# Nanobody mutations at the interface with a YtkA-like domain

The target is a YtkA-like domain-containing protein from Roseobacteraceae.

Target sequence: MILAAIVSLASSVSADACSGYGEPVVSELQGAPDAYVIVNDVPLSQPFSLRFTVCGEVPVTGIQVDAMMPAHQHGMNYDPSVTDLGLGVFDVHGMLFHMPGIWEVRFDITVGDLTFPYIHRITLR

Starting nanobody, numbered sequentially along the chain: QVQLQESGGGLVQAGGSLRLSCAASGSISSFIFMGWYRQAPGKQREFVAISFGGSSSEAGSVKGRFTISRDNAKNTVYLQMNSLEPEDTAVYYCNVWTPDDNYWGQGTQVTVSA

The predicted pose of the binder on its target:
Amino acid sequence: MILAAIVSLASSVSADACSGYGEPVVSELQGAPDAYVIVNDVPLSQPFSLRFTVCGEVPVTGIQVDAMMPAHQHGMNYDPSVTDLGLGVFDVHGMLFHMPGIWEVRFDITVGDLTFPYIHRITLR
Amino acid sequence: QVQLQESGGGLVQAGGSLRLSCAASGSISSFIFMGWYRQAPGKQREFVAISFGGSSSEAGSVKGRFTISRDNAKNTVYLQMNSLEPEDTAVYYCNVWTPDDNYWGQGTQVTVSA
Repeated sequence: MILAAIVSLASSVSADACSGYGEPVVSELQGAPDAYVIVNDVPLSQPFSLRFTVCGEVPVTGIQVDAMMPAHQHGMNYDPSVTDLGLGVFDVHGMLFHMPGIWEVRFDITVGDLTFPYIHRITLR
Repeated sequence: QVQLQESGGGLVQAGGSLRLSCAASGSISSFIFMGWYRQAPGKQREFVAISFGGSSSEAGSVKGRFTISRDNAKNTVYLQMNSLEPEDTAVYYCNVWTPDDNYWGQGTQVTVSA
């Protein structure tokens, strides 16, 4: 009795090395590096901070952060400041949401000649 | 809940060394960020160093003089400060980030005399 052995190539599922770094933030562009955000409690009309992390050893050369309310078509009154901590980690300070509602936070990450937009939605009550 | 306890600040002459410690208690994982910031009188708080996932990074202004390290068994982060300059005079704050929040120590004073 000859048993035919079916050789199955087991697909290894790579653990997401960045999955513990906060909430995933999605880019609409193909090839965008994985990114994550940690947001503190968001107070109405008071400054808050967030931390944005680009996963892997991606050579980020630029970052811009903005936020707007789509329903009201206006943004923050002042630009936040961004500190590059190295390791793909960025501190964003001086975020301020002056109205309750849905805010879209946009991160624009520059890698070489390419810019990748990321959107994170925050509902402020 | 994370609680932070800083130590190691003090007065030192220029060219000297200090080692800061920050012990974290509560639920700490090896994937959280631990780091140091400082604030000099009349200035904004600025980044000094971060430890994350077995790697470290120091701000350009202190690179080569300051080294961050971490003892996961003690949930403690260190800042070794060598070749201290008067411009390093500041309150140094420990900072820890978890997936949900961040925590600050109360600060430790470092004073570097000429």

Every structure described here, and every gain, loss or lack of change, is computed rather than measured.

## CDR2 and CDR3 around target L87 and N40

The first design is S55F+T98F. Binder S55, in CDR2, rests against target L87, while T98, in CDR3, grazes target I38. With this pair, the binder is predicted to bind far worse than the starting sequence, which remains the reference. No reliable bound structure emerges. Two bulky rings may crowd the interface, but their effects cannot be separated.

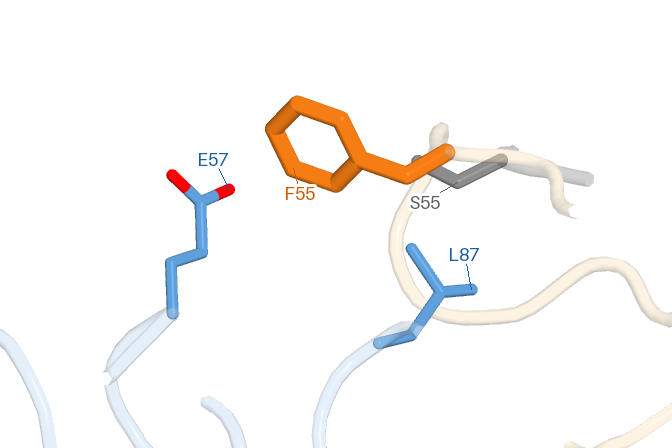
S55F near target E57 and L87, with the old side chain in gray, the new one in orange and target residues in blue. Here and below, any dashes link polar atoms that lie close in one sampled model; only those that persist from model to model count as bonds in the text.

D100F replaces a CDR3 aspartate that has no stable target contact. The variant shows neither gain nor loss in predicted binding and is not retained. F100 hydrogen bonds to target N40 through its backbone, an interaction that does not require an aromatic ring.

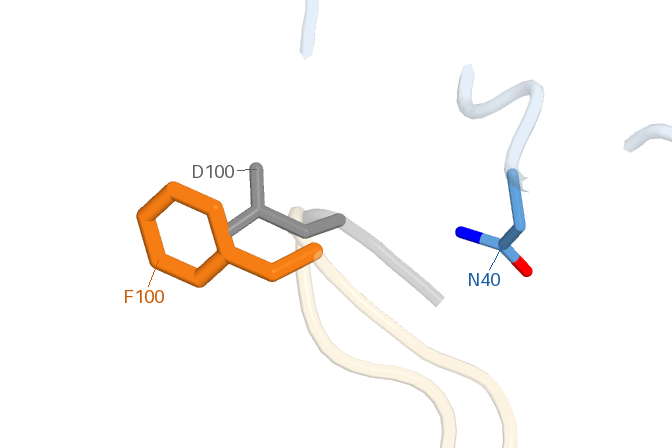
D100F with target N40.

S55R changes only the CDR2 serine beside target L87. In the model this mutant looks like a large improvement, and it becomes the reference. R55 still lies against L87. Elsewhere, binder F31 gains contact with target G20 and Y21, and binder W97 forms a hydrogen bond to target N40. Arginine may suit this spot because its long stem can cover the leucine while its positive tip approaches target E57.

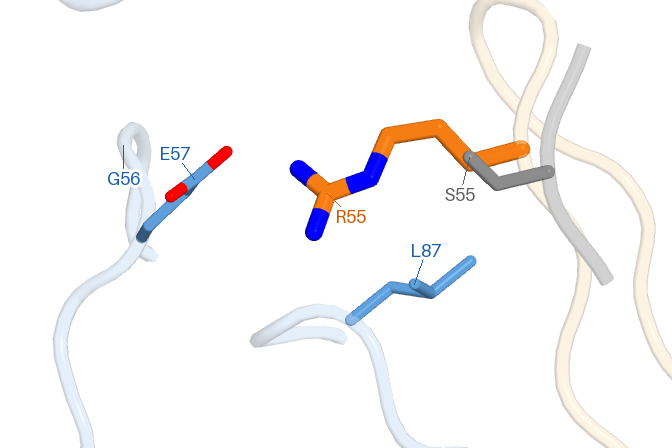
S55R with target G56, E57 and L87.

P99V+N102Q alters two CDR3 residues at target N40: P99 hydrogen bonds to it through the backbone, and N102 brushes it. Against the reference, the pair is predicted to weaken binding and is dropped. V99 only skims target G20 and I38, and Q102 stays marginal. Binder D101 picks up a bond to N40 and I32 meets target Y21, but F31 and F33 both lose Y21. The rearrangement thus reaches CDR1, although neither mutation can be singled out as its cause.

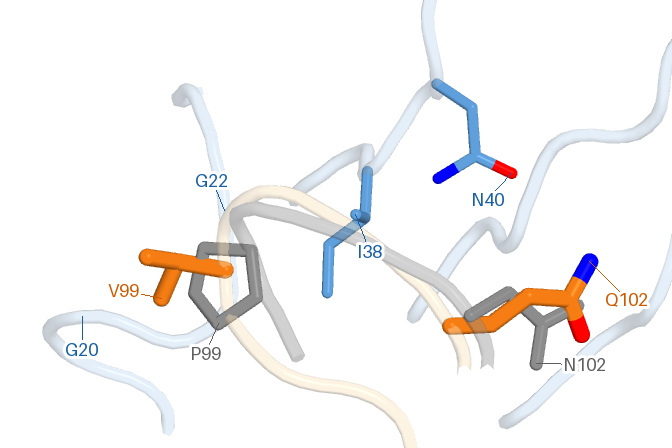
P99V+N102Q with target G20, G22, I38 and N40.

S57W replaces a CDR2 serine that hydrogen bonds to the backbone of target L85 and sits against target G86 and L87. The binder ends up with far weaker predicted binding, and S57 stays. The model cannot place this variant with confidence. An indole is probably too large for a site where a small hydroxyl reaches the target's main chain.

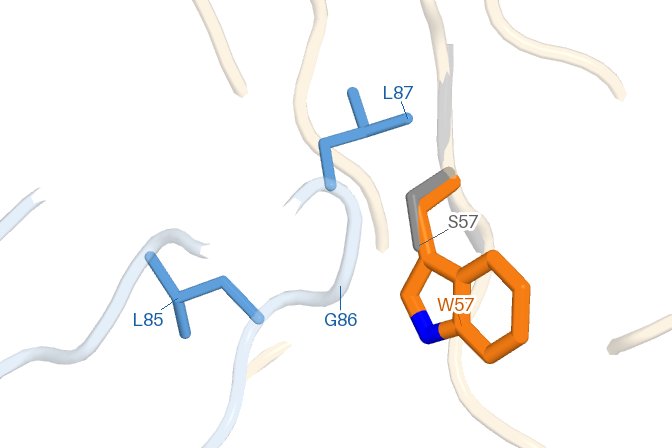
S57W, laid onto the earlier design's pose, with target L85, G86 and L87.

T98S removes a methyl group from a CDR3 residue in slight contact with target I38 and N40. This variant is predicted to bind better and becomes the reference. S98 makes the same slight contacts, and binder D100 loses a backbone hydrogen bond to N40, so the contacts do not explain the gain. An unbranched side chain may simply let the loop settle more easily.

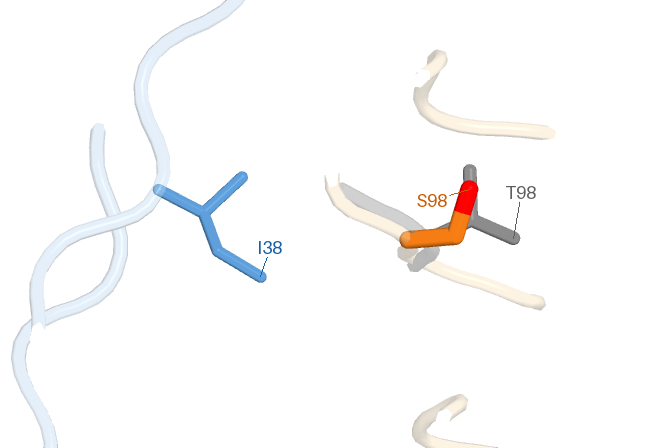
T98S with target I38.

## The central strands and their flanking loops

F33Y+D101T combines changes in CDR1 and CDR3. Binder F33 nestles among target Y21, I38, R51 and V89, whereas D101 only grazes target N40. The mutant looks like a step backward in predicted affinity and is set aside. Y33 keeps all four contacts and adds a hydrogen bond to target T53, while T101 remains peripheral. The contacts offer no clear explanation, and they show that an extra hydrogen bond need not mean a better design.

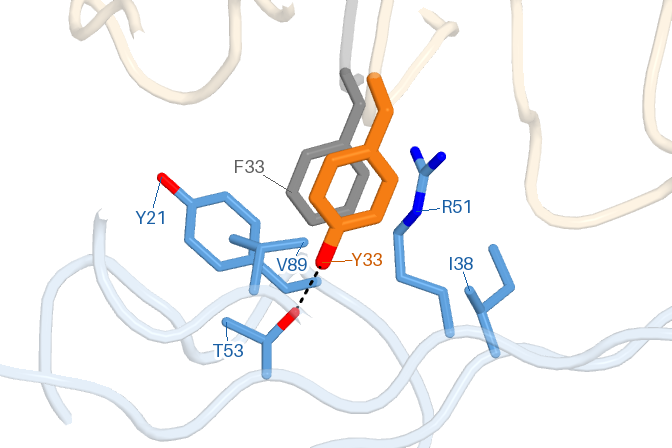
F33Y with target Y21, I38, R51, T53 and V89.

P99L changes only the CDR3 proline whose backbone bonds to target N40. Relative to the reference, it is expected to make a poorer binder, so the proline is kept. L99 leans on target I38 but loses the N40 bond. Binder N102 gains a bond to N40, while W97 loses its own and G53 loses a backbone bond to target Y21. Since the valine design also gives up the bond at position 99, proline's rigidity probably helps present the loop to N40.

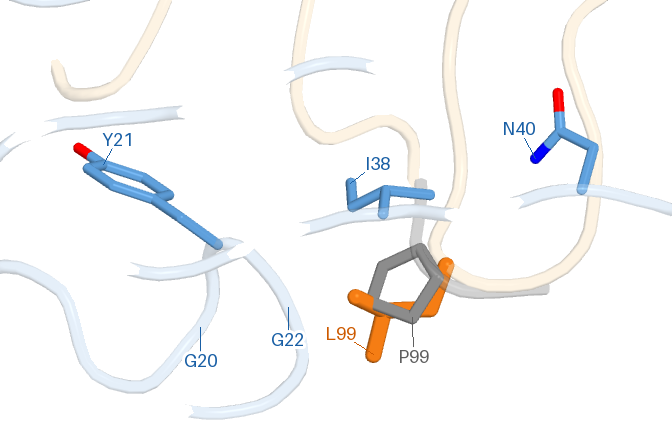
P99L with target G20, Y21, G22, I38 and N40.

S57K returns to the serine that bonds to the target L85 backbone and adjoins G86 and L87. With lysine here, the binder is predicted to bind much worse, and the mutation is discarded. K57 still touches G86 and L87, but the backbone bond disappears, as do the bonds from binder W97 and P99 to target N40. Together with S57W, this suggests that the site needs a short hydrogen-bonding side chain.

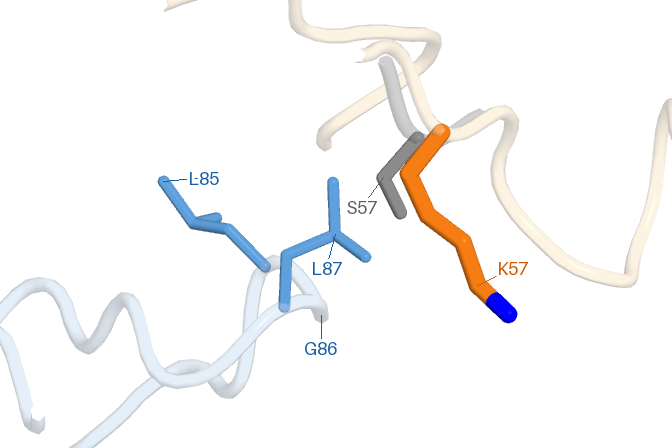
S57K with target L85, G86 and L87.

F33Y+N102I again replaces the ring that contacts target Y21, I38, R51 and V89, this time along with the CDR3 asparagine at the fringe of target N40. The variant is dropped, with a large predicted loss of binding. Y33 bonds to target T53 but no longer contacts Y21, and I102 presses against N40. Binder W97 and P99 lose their bonds to N40, and G53 its bond to Y21. Isoleucine may displace N40's polar partners. F33Y is common to two poorer designs, but is never tested alone.

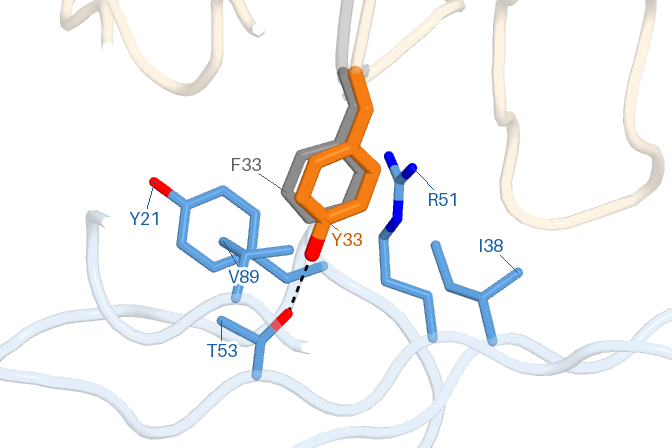
F33Y with target Y21, I38, R51, T53 and V89.

R55S restores the original serine in place of an arginine that, in the current reference, forms a salt bridge with target E57. The reversion looks like a major setback in computed affinity, and R55 stays. S55 contacts target L87 but cannot supply the salt bridge, and binder G53 loses its bond to target Y21. This mirrors S55R and supports a role for a long, positive side chain.

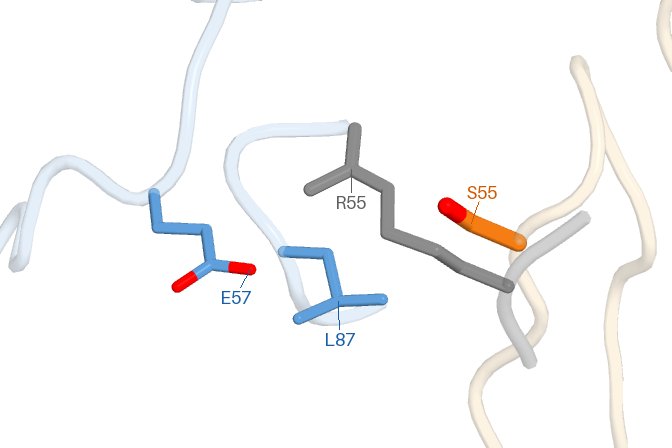
R55S with target E57 and L87.

I32M exchanges a CDR1 residue that just reaches target Y21. Against the reference, predicted binding is essentially unchanged, and the mutation is not adopted. M32 has no lasting target contact, which suggests that the isoleucine's light touch contributes little.

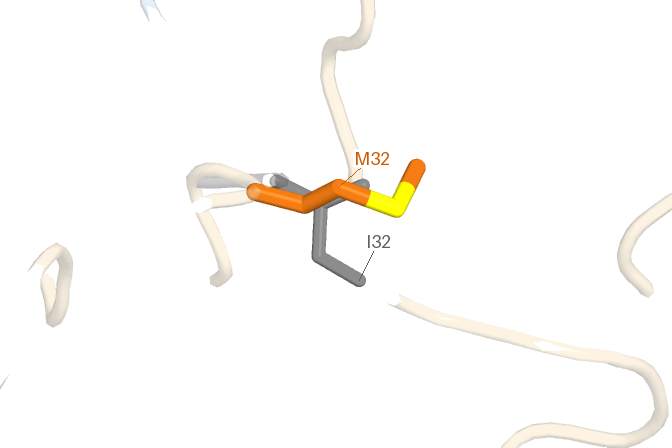
I32M, with no target residue close enough to be drawn.

F31S+W97E removes two aromatic side chains. F31, in CDR1, lies against target Y21, while W97, in CDR3, covers target I38, S49, L50 and R51 and hydrogen bonds to N40. The binder ends up weaker in the prediction, and both rings are kept. S31 only skims target G20 and Y21. E97 preserves the I38, R51 and N40 interactions but loses S49 and L50, and binder P99 trades its N40 bond for contact with target G22. Reduced surface coverage is a plausible cause, though the share of each mutation is unknown.

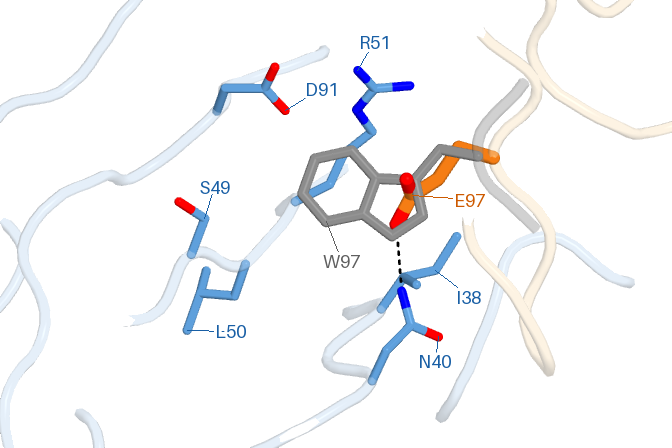
W97E with target I38, N40, S49, L50, R51 and D91.

I50S replaces a CDR2 isoleucine that rests on target L85. This variant is predicted to bind worse and is not carried forward. S50 bonds to the L85 backbone, and the surrounding contacts shift. Binder F33 moves from target I38 to L85, F52 exchanges target L87 for C18, F31 reaches target A17, and framework Y37 loses its bond to target R51. The hydrophobic contact with L85 seems to position the binder better than the new polar one.

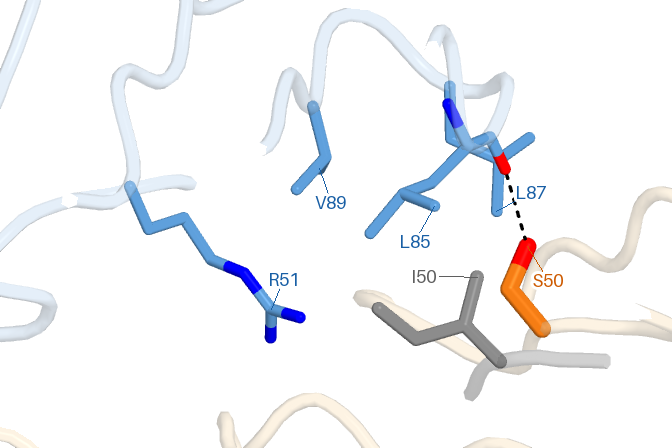
I50S with target R51, L85, L87 and V89.

F33E puts a charge in place of the ring among target Y21, I38, R51 and V89. The mutant looks far poorer in modelled binding and is rejected. E33 forms a salt bridge with R51 and a hydrogen bond to Y21, but abandons I38 and V89. Although binder I50 now reaches V89, F52 loses target L87, and the G53 and W97 hydrogen bonds break. The charge pair apparently cannot replace a nonpolar ring in this partly hydrophobic site.

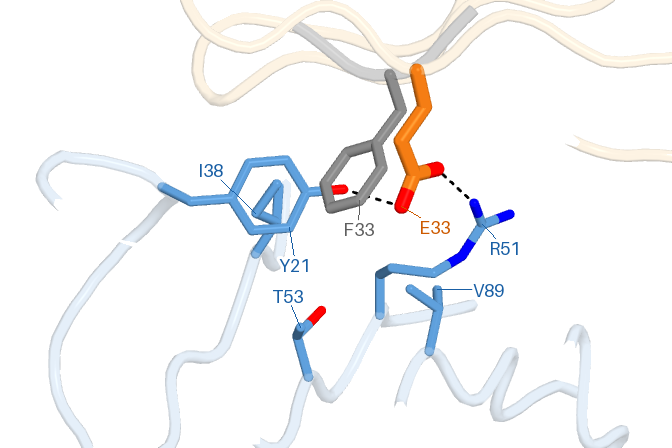
F33E with target Y21, I38, R51, T53 and V89.

## The rim at target Y21 and N40

F52Y+D101G alters a CDR2 ring that contacts target Y21, L87 and V89, and a CDR3 aspartate that brushes target N40. Compared with the reference, the pair is predicted to make a better binder, and it becomes the new reference. Y52 keeps the same partners, G101 stays marginal, and binder P99 gains contact with target I38. Glycine may let CDR3 sit closer, but the benefit could come from either mutation or both.

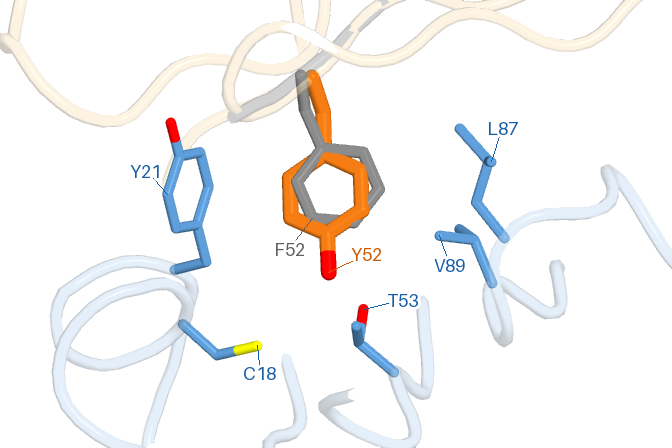
F52Y with target C18, Y21, T53, L87 and V89.

I32W enlarges the CDR1 residue at the edge of target Y21. With this mutation, the binder is expected to bind worse, so I32 stays. W32 merely grazes target G20, and binder P99 loses its contact with target I38. Since methionine is tolerated, the difficulty is probably the rigid bulk of the indole, which may disturb neighboring loops.

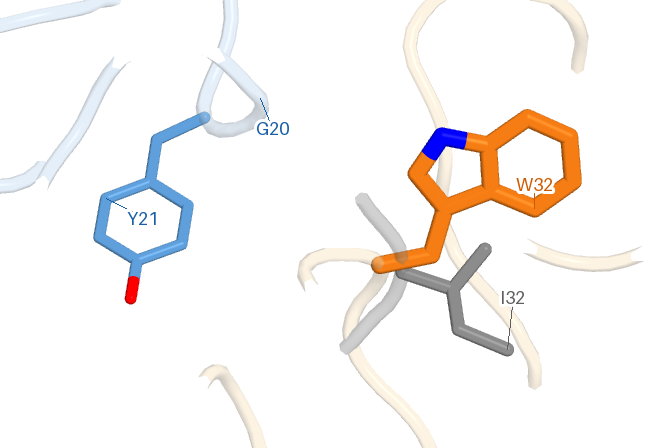
I32W with target G20 and Y21.

D100S replaces a CDR3 aspartate now in slight contact with target N40. The variant brings no predicted gain or loss, and the reference stands. S100 is equally peripheral. As with D100F, the side chain at this position appears to matter little.

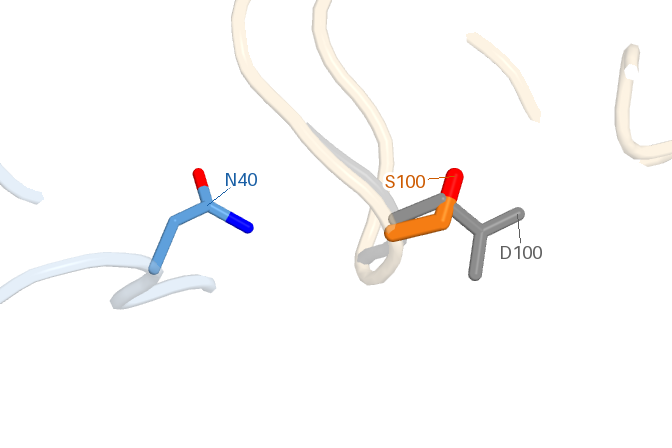
D100S with target N40.

G53N adds a side chain to a CDR2 glycine that lightly touches target Y21. In the model this looks like a large step backward, and the glycine is retained. N53 skims target A17. Binder F31 shifts from target G20 and Y21 to D16, while Y52 loses target L87 and bonds to the backbones of target A17 and G20. Glycine probably allows a close approach or a loop conformation that asparagine does not.

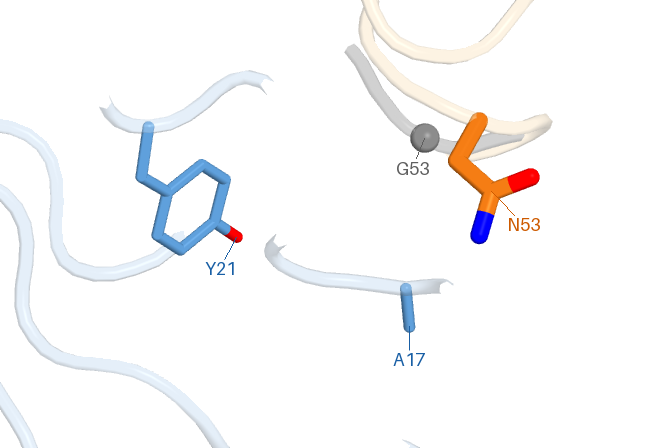
G53N with target A17 and Y21.

## The resulting interface

The best design overall carries F52Y+S55R+T98S+D101G. It is predicted to bind far better than the starting nanobody, and its interface is modelled with confidence.

Final sequence: QVQLQESGGGLVQAGGSLRLSCAASGSISSFIFMGWYRQAPGKQREFVAISYGGRSSEAGSVKGRFTISRDNAKNTVYLQMNSLEPEDTAVYYCNVWSPDGNYWGQGTQVTVSA

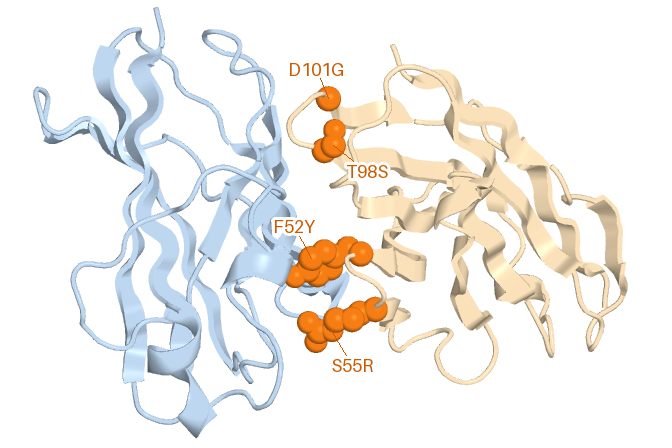
The final complex, with the target in pale blue, the binder in pale orange and side chains that differ from the start as orange spheres.

The predictions favor aromatic coverage of the target's strands and its Y21 loop. Binder F33 spans target Y21, I38, R51 and V89, and W97 covers I38 and S49 to R51. F31 meets target G20 and Y21, while Y52 bridges target Y21, L87 and V89. A hydrophobic residue at binder position 50 suits target L85. In the framework, F47 also contacts L85 and Y37 hydrogen bonds to target R51 and D91, although neither binder residue is varied here.

Around this core, the predictions favor arginine at binder position 55, beside target L87 and E57, a small hydroxyl at 57 for the target L85 backbone, and glycine at 53. In CDR3 they favor serine at 98 and proline at 99, whose backbones join W97 in bonding to target N40. Position 100 tolerates quite different side chains. They disfavor large residues at 57, tryptophan at 32, replacement of P99, and exchanging the nonpolar contacts at 33 or 50 for polar ones, even when a new hydrogen bond or salt bridge forms.